Interviewer: The target is TcaR, a transcriptional regulator from Staphylococcus aureus: MVKHLQDHIQFLEQFINNVNALTAKMLKDLQNEYEISLEQSNVLGMLNKEPLTISEITQRQGVNKAAVSRRIKKLIDAKLVKLDKPNLNIDQRLKFITLTDKGRAYLKERNAIMTDIAQDITNDLNSEDIENVRQVLEVINHRIKTYSNHK

The starting design is a 92-residue minibinder: SGFYDQPSVQAVMDAFEAVVAAADGEGDFDDAARATLRAIRAALNDPDLSPEDKERLREVLRDNGEDLFDYILIMIEDKEPEFQAAFLAEIQ

Backbone model:
Amino acid sequence: MVKHLQDHIQFLEQFINNVNALTAKMLKDLQNEYEISLEQSNVLGMLNKEPLTISEITQRQGVNKAAVSRRIKKLIDAKLVKLDKPNLNIDQRLKFITLTDKGRAYLKERNAIMTDIAQDITNDLNSEDIENVRQVLEVINHRIKTYSNHK
Amino acid sequence: SGFYDQPSVQAVMDAFEAVVAAADGEGDFDDAARATLRAIRAALNDPDLSPEDKERLREVLRDNGEDLFDYILIMIEDKEPEFQAAFLAEIQ
């Protein structure tokens, strides 16, 4: 007796859309200050944990490599990311796109805004409940990544 | 290393550096790209390079070519497809 999975999927789609809309609204002034788009901001967010290749960014954004390359070029021009120049005499190090100090400063400001919003929204919620939701989502996210890598 | 000291290998390395600089806007990309392809062809036909060093040069170019193509795609998108095709043809 369960159509509940379809209801859960519909809720998750709506939840993701609401998060994206709030994020875009709350970060608009910061992104204008740094002269970057939402999609360029998303690339910077991906680099917060680790350097990434153009292929890894392309996979995560779900668009073609040329579109990702154009976003990266604009981030390089804005001095928010860097890419080492290729050289035949040096072990390959060009593969990774990395944050500059300016790129890290943007993400620090972005994370401060998002943390303030998260605290306002969740400050009366039980921390055990938040932790349980996090653990379930981590399991699902791992399975999504595994599914995507085999497809 | 004796491999990288050979004049025709040095010419390939210099041309590779110049095409990277041209992708950054330092010089004419079409000129630098043609010079790179000519340098590769000249090195692979250089009688002073041993057959083993020519094959090593192909391997170095093949292994590092992807990084160069990605760099050109990012920095000067519309030049990448033709250059990649010509580059790979030269190291066959």

Where do they meet?

Designer: Structures and binding effects alike are computed here, not measured. Binder helices 1 and 3 hold the target loop around Pro86 and Leu88. Helix 3 also lies against the target's helical surface at Ile54 and from Lys65 to Lys73.

Interviewer: With that as the working design, what does F16G/D70Y do?

Designer: Binder Phe16 rests against target Pro86, Asn87 and Leu88; Asp70 touches target Ile54 and forms a salt bridge with Lys65. Predicted affinity is far lower, with no reliable pose. Losing either the ring or the charge could explain it.

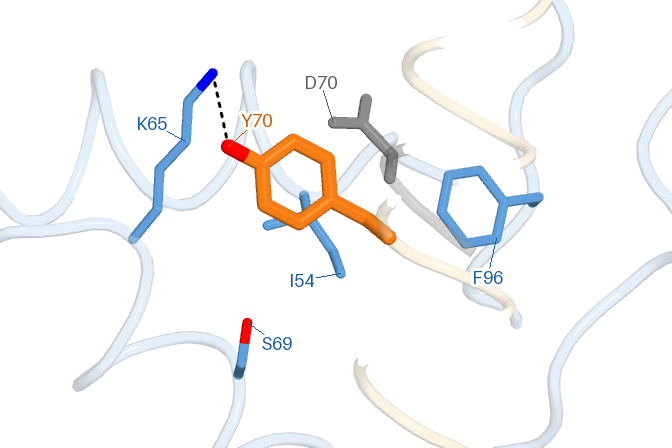
D70Y near target Ile54, Lys65 and Ser69, with the old side chain gray, the new orange and target residues blue. These views use one predicted model apiece and draw its polar contacts as dashes; the text counts only contacts that most of the models share.

Interviewer: And A23L/N64G/L73R/E82A?

Designer: In binder helix 3, Asn64 touches target Leu88, and Leu73 meets target Lys65 and Ser69; the other two lack steady contacts. This mutant is predicted to bind much more weakly. Its placement is uncertain, and no single replacement can be blamed.

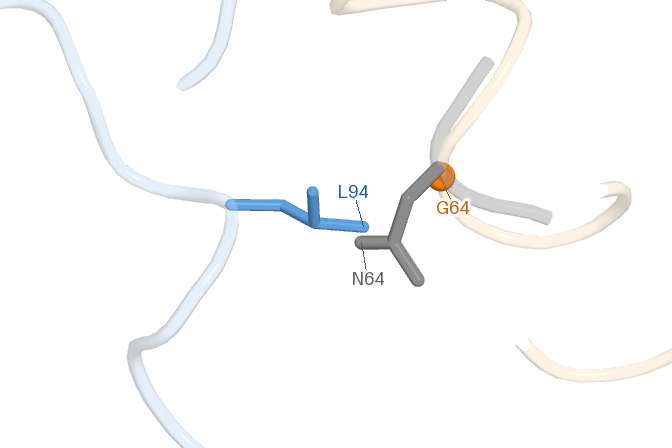
N64G near target Leu94, with the old binder overlaid on the new pose.

Interviewer: What about D67M/M75Q, both in helix 3?

Designer: Asp67 grazes target Pro86, Gln92 and Lys95, while Met75 touches target Lys73. The modelled interface deteriorates. Met67 lies along target Gln92 to Lys95 and Gln75 hydrogen-bonds to Lys73, but packing lost elsewhere, at target Asn89 and Arg70, may outweigh those gains.

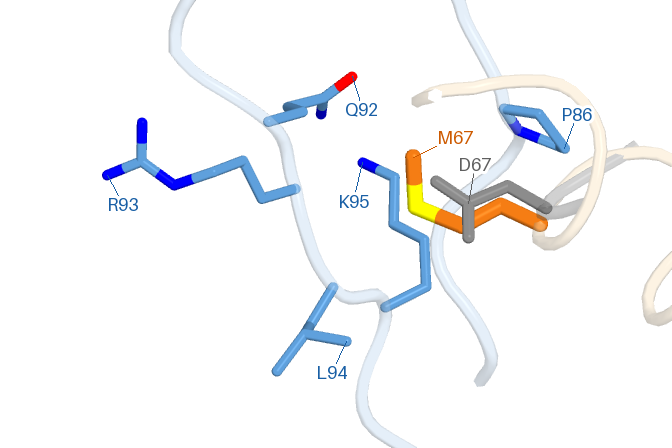
D67M beside target Pro86 and Gln92 through Lys95.

Interviewer: How does V20Y/D70Y/Y71F fare?

Designer: Binder Val20 and Tyr71 both touch target Lys85 and Pro86, and Asp70 pairs with target Lys65. Predicted affinity is much lower, without a dependable pose. Crowding or the missing carboxylate might be responsible.

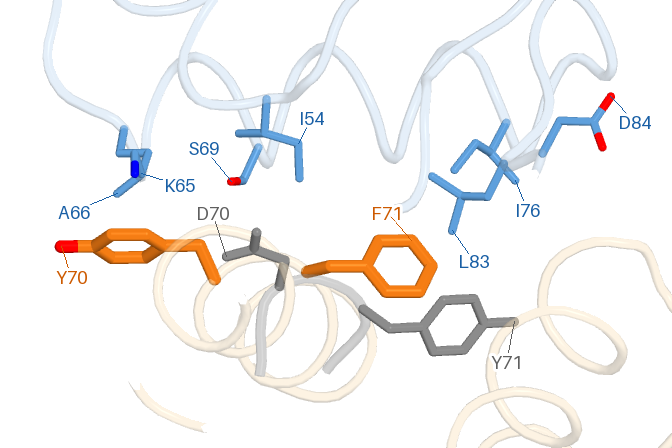
Y71F and D70Y among target Ile54, Lys65, Ser69 and Leu83.

Interviewer: And L61F/D67M?

Designer: Leu61, in helix 3, contacts target Leu88, while Asp67 skims the same loop. The modelled interface deteriorates sharply and the docking becomes uncertain. Phenylalanine may be too bulky here, though its effect isn't isolated.

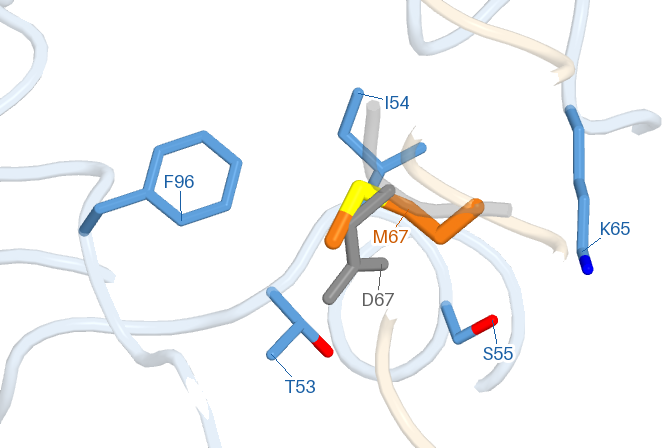
D67M near target Ile54, Lys65 and Phe96, with the old binder overlaid on the new pose.

Interviewer: What happens with G2S/Y4L/V12I/Q84K?

Designer: Tyr4, in the binder's opening loop, and Val12, in helix 1, brush target Leu88; the others have no steady partner. Predicted affinity is far lower, and no clear pose emerges. Such faint contacts don't explain the drop.

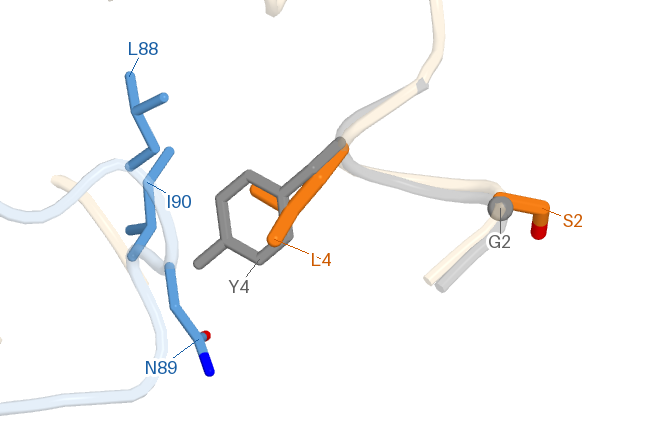
Y4L and G2S near target Leu88, Asn89 and Ile90, with the old binder overlaid on the new pose.

Interviewer: And Y4L/F16Y/V60I/N64G?

Designer: All four original residues touch target Leu88, Tyr4 only lightly. The mutant is predicted to bind far more weakly and cannot be placed reliably. Reshaping so much around one leucine probably spoils its fit.

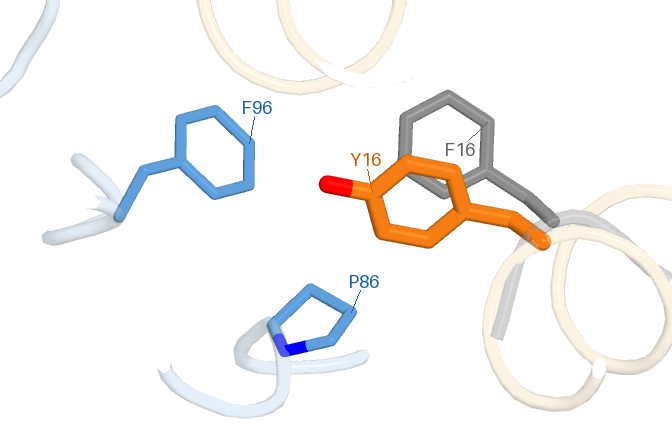
F16Y near target Pro86 and Phe96, with the old binder overlaid on the new pose.

Interviewer: What about F16I/L61V?

Designer: Phe16 and Leu61 meet target Leu88 from different binder helices. Predicted affinity is much lower, with the pose unresolved. Both replacements remain hydrophobic, but smaller, beta-branched side chains may leave gaps and suit helices less well.

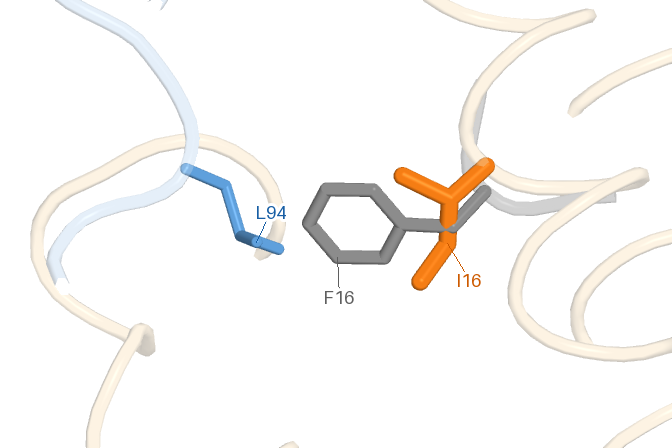
F16I near target Leu94, with the old binder overlaid on the new pose.

Interviewer: And M13R/L73R?

Designer: Met13, in helix 1, touches target Leu88 and Asn89; Leu73 touches target Lys65 and Ser69. This mutant is predicted to bind more tightly and becomes the working design. Arg13 keeps the Leu88 contact, and Arg73 hydrogen-bonds to Ser69 despite lying against positively charged Lys65. Binder Tyr4 gains packing and a backbone hydrogen bond at target Ile90. The added bonds may help, though neither replacement earns sole credit.

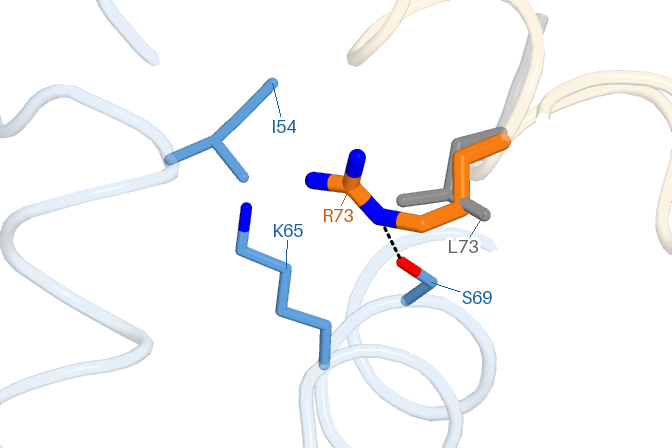
L73R beside target Ile54, Lys65 and Ser69.

Interviewer: What does D14A/P51E/F87Y/L88E do on that background?

Designer: None of these, including the binder's own Leu88 in helix 4, steadily touches the target. Predicted affinity is essentially unchanged, so the working design stays. The new residues remain off the interface, and contact gains and losses elsewhere may cancel.

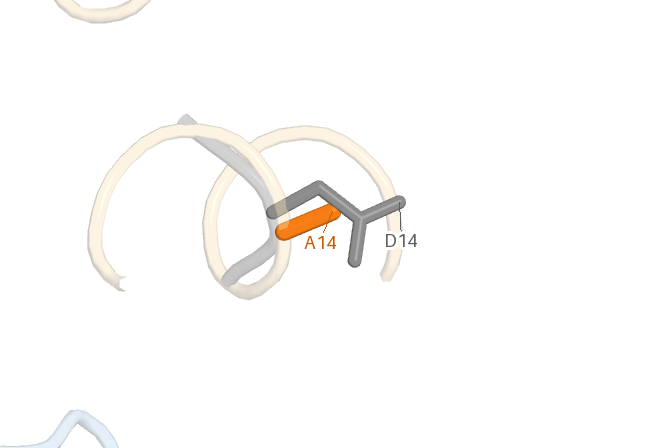
D14A, with no target residue close enough to draw.

Interviewer: And G2S/T36L/N64G?

Designer: Only Asn64 has a steady partner, target Leu88. The modelled interface deteriorates greatly, leaving no trustworthy pose. Glycine removes a contacting side chain, but the other replacements could matter too.

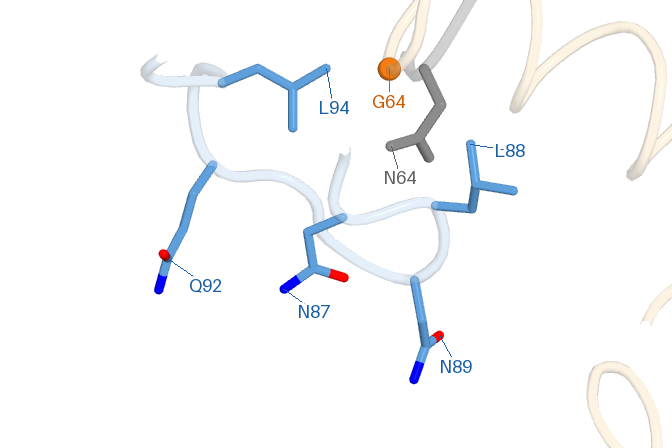
N64G near target Asn87, Leu88 and Asn89.

Interviewer: What about just T36L/N64G?

Designer: Again Asn64 touches target Leu88, while Thr36 sits off the interface in helix 2. Predicted affinity is far lower than the working design's, and the pose is doubtful. The drop therefore doesn't require G2S; perhaps this pair disturbs the binder's fold.

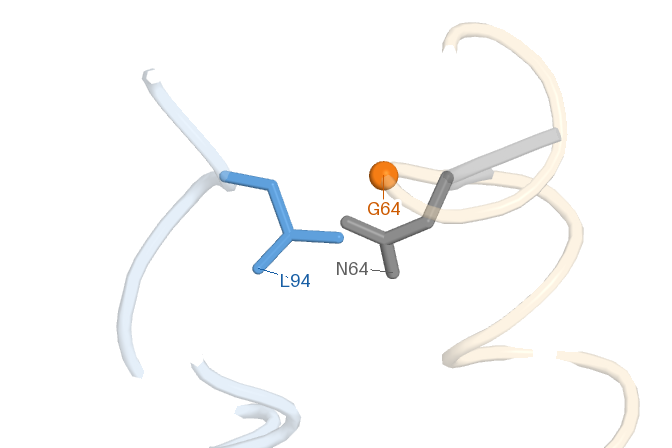
N64G near target Leu94, with the old binder overlaid on the new pose.

Interviewer: And A23L/N64G/E80L/L88E?

Designer: Apart from Asn64 at target Leu88, these lack steady contacts. The mutant is predicted to bind more weakly. Gly64 only grazes target Asn87 and Leu88, while binder Arg73 and Ile74 lose packing against target Lys65 and Ile72 respectively, which may account for it.

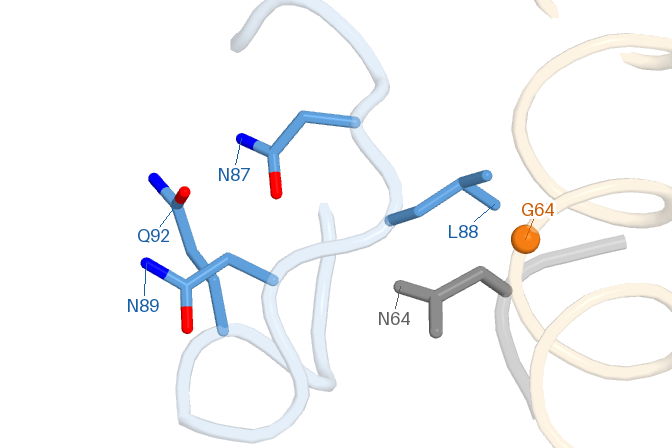
N64G beside target Asn87, Leu88, Asn89 and Gln92.

Interviewer: How does Y4I/E66Q/M75K fare?

Designer: Tyr4 holds target Asn89 and Ile90, Met75 touches target Lys73, and Glu66 has no steady partner. Predicted affinity is about level, and the replacements aren't kept. The pose shifts: Ile4 meets target Ile90 and Asp91, Gln66 brushes target Lys65, and Lys75 reaches target Leu83. Extra packing around Ile90 may offset the lost salt bridge between binder Asp24 and target Lys85.

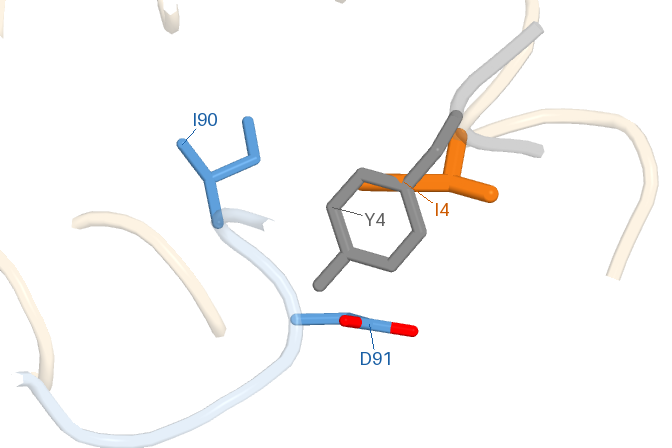
Y4I near target Ile90 and Asp91, with the old binder overlaid on the new pose.

Interviewer: And E59Q/N64G/I76N/L88E?

Designer: Asn64, against target Leu88, is again the only steady contact. The modelled interface improves slightly, making this the working design. Gly64 skims the target loop, the other replacements stay clear, and binder Tyr4 gains a hydrogen bond to target Leu88's backbone. That bond also appears with A23L/N64G/E80L/L88E, so it is an incomplete explanation. Glycine's effect may depend on the accompanying replacements.

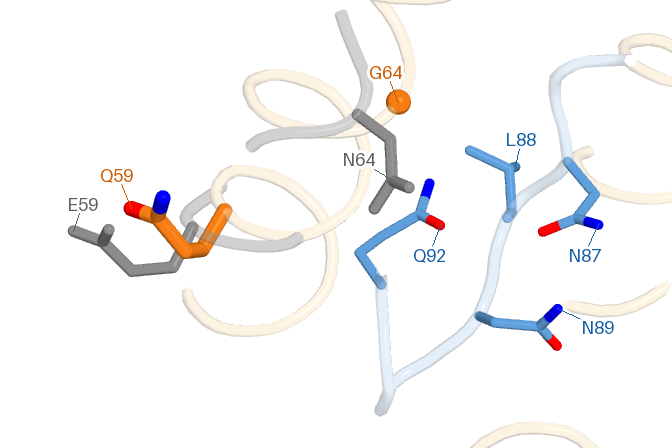
N64G and E59Q, with target Asn87, Leu88, Asn89 and Gln92.

Interviewer: What about D14A/E52A/E82A?

Designer: None of these acidic residues steadily contacts the target. Predicted affinity is lower. The alanines stay off the interface; the hydrogen bond to target Leu88's backbone passes from binder Tyr4 to Arg13. The contacts offer no clear cause.

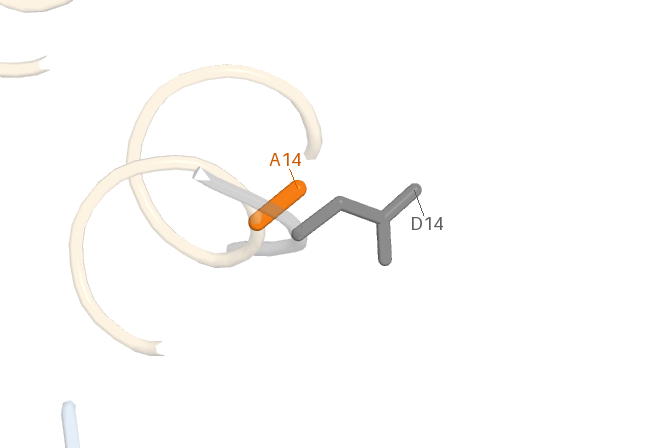
D14A, with no target residue within drawing range.

Interviewer: And G2S/E80L/E82A?

Designer: Gly2, in the opening loop, and both helix 4 glutamates lack steady target contacts. The mutant is predicted to bind more tightly and becomes the working design. The new residues gain no steady partners, and binder Tyr4 loses its bond to target Leu88, so the contacts leave the gain unexplained.

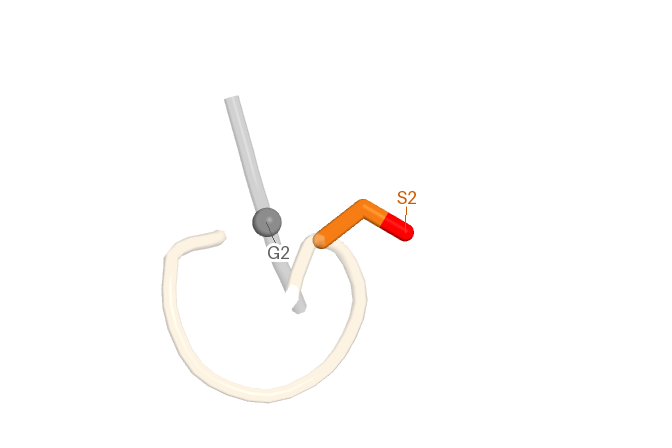
G2S, with no target residue near enough to show.

Interviewer: Which design is best overall?

Designer: The one carrying M13R/L73R, E59Q/N64G/I76N/L88E and G2S/E80L/E82A. Its predicted affinity is far higher than the starting design's, with moderate confidence in the interface. Its sequence is: SSFYDQPSVQAVRDAFEAVVAAADGEGDFDDAARATLRAIRAALNDPDLSPEDKERLRQVLRDGGEDLFDYIRIMNEDKLPAFQAAFEAEIQ

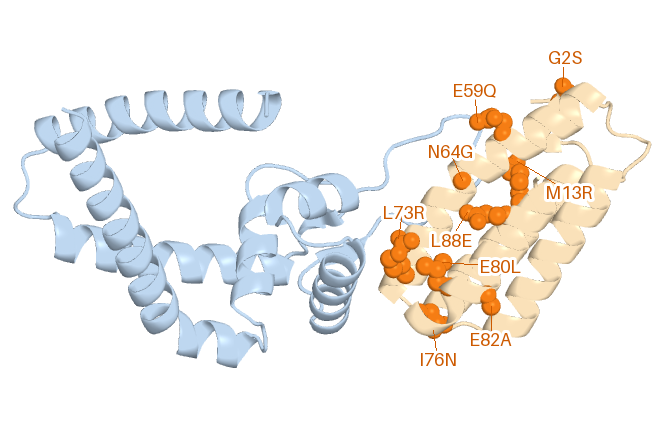
The final complex, with the target pale blue, the binder pale orange and side chains that differ from the start as orange spheres.

Interviewer: What does this target want from a binder?

Designer: The predictions favor a hydrophobic cradle for the target loop: binder Phe16, Val60 and Leu61 around target Leu88, and binder Val20 and Tyr71 against target Pro86. Binder Tyr4 adds a backbone hydrogen bond, while nonpolar Ile74 fits against the target's helices. Acidic binder residues Asp24, Asp70 and Glu77 pair with target Lys85, Lys65 and Arg70 respectively. Arginines at binder positions 13 and 73 are favored together, perhaps because they combine long packing surfaces with polar tips.

The predictions argue against resizing binder Phe16 or Leu61, or introducing D70Y or T36L, although each is seen only alongside other replacements. Glycine at 64 is tolerated only in some combinations, and positions outside the interface should not be assumed neutral.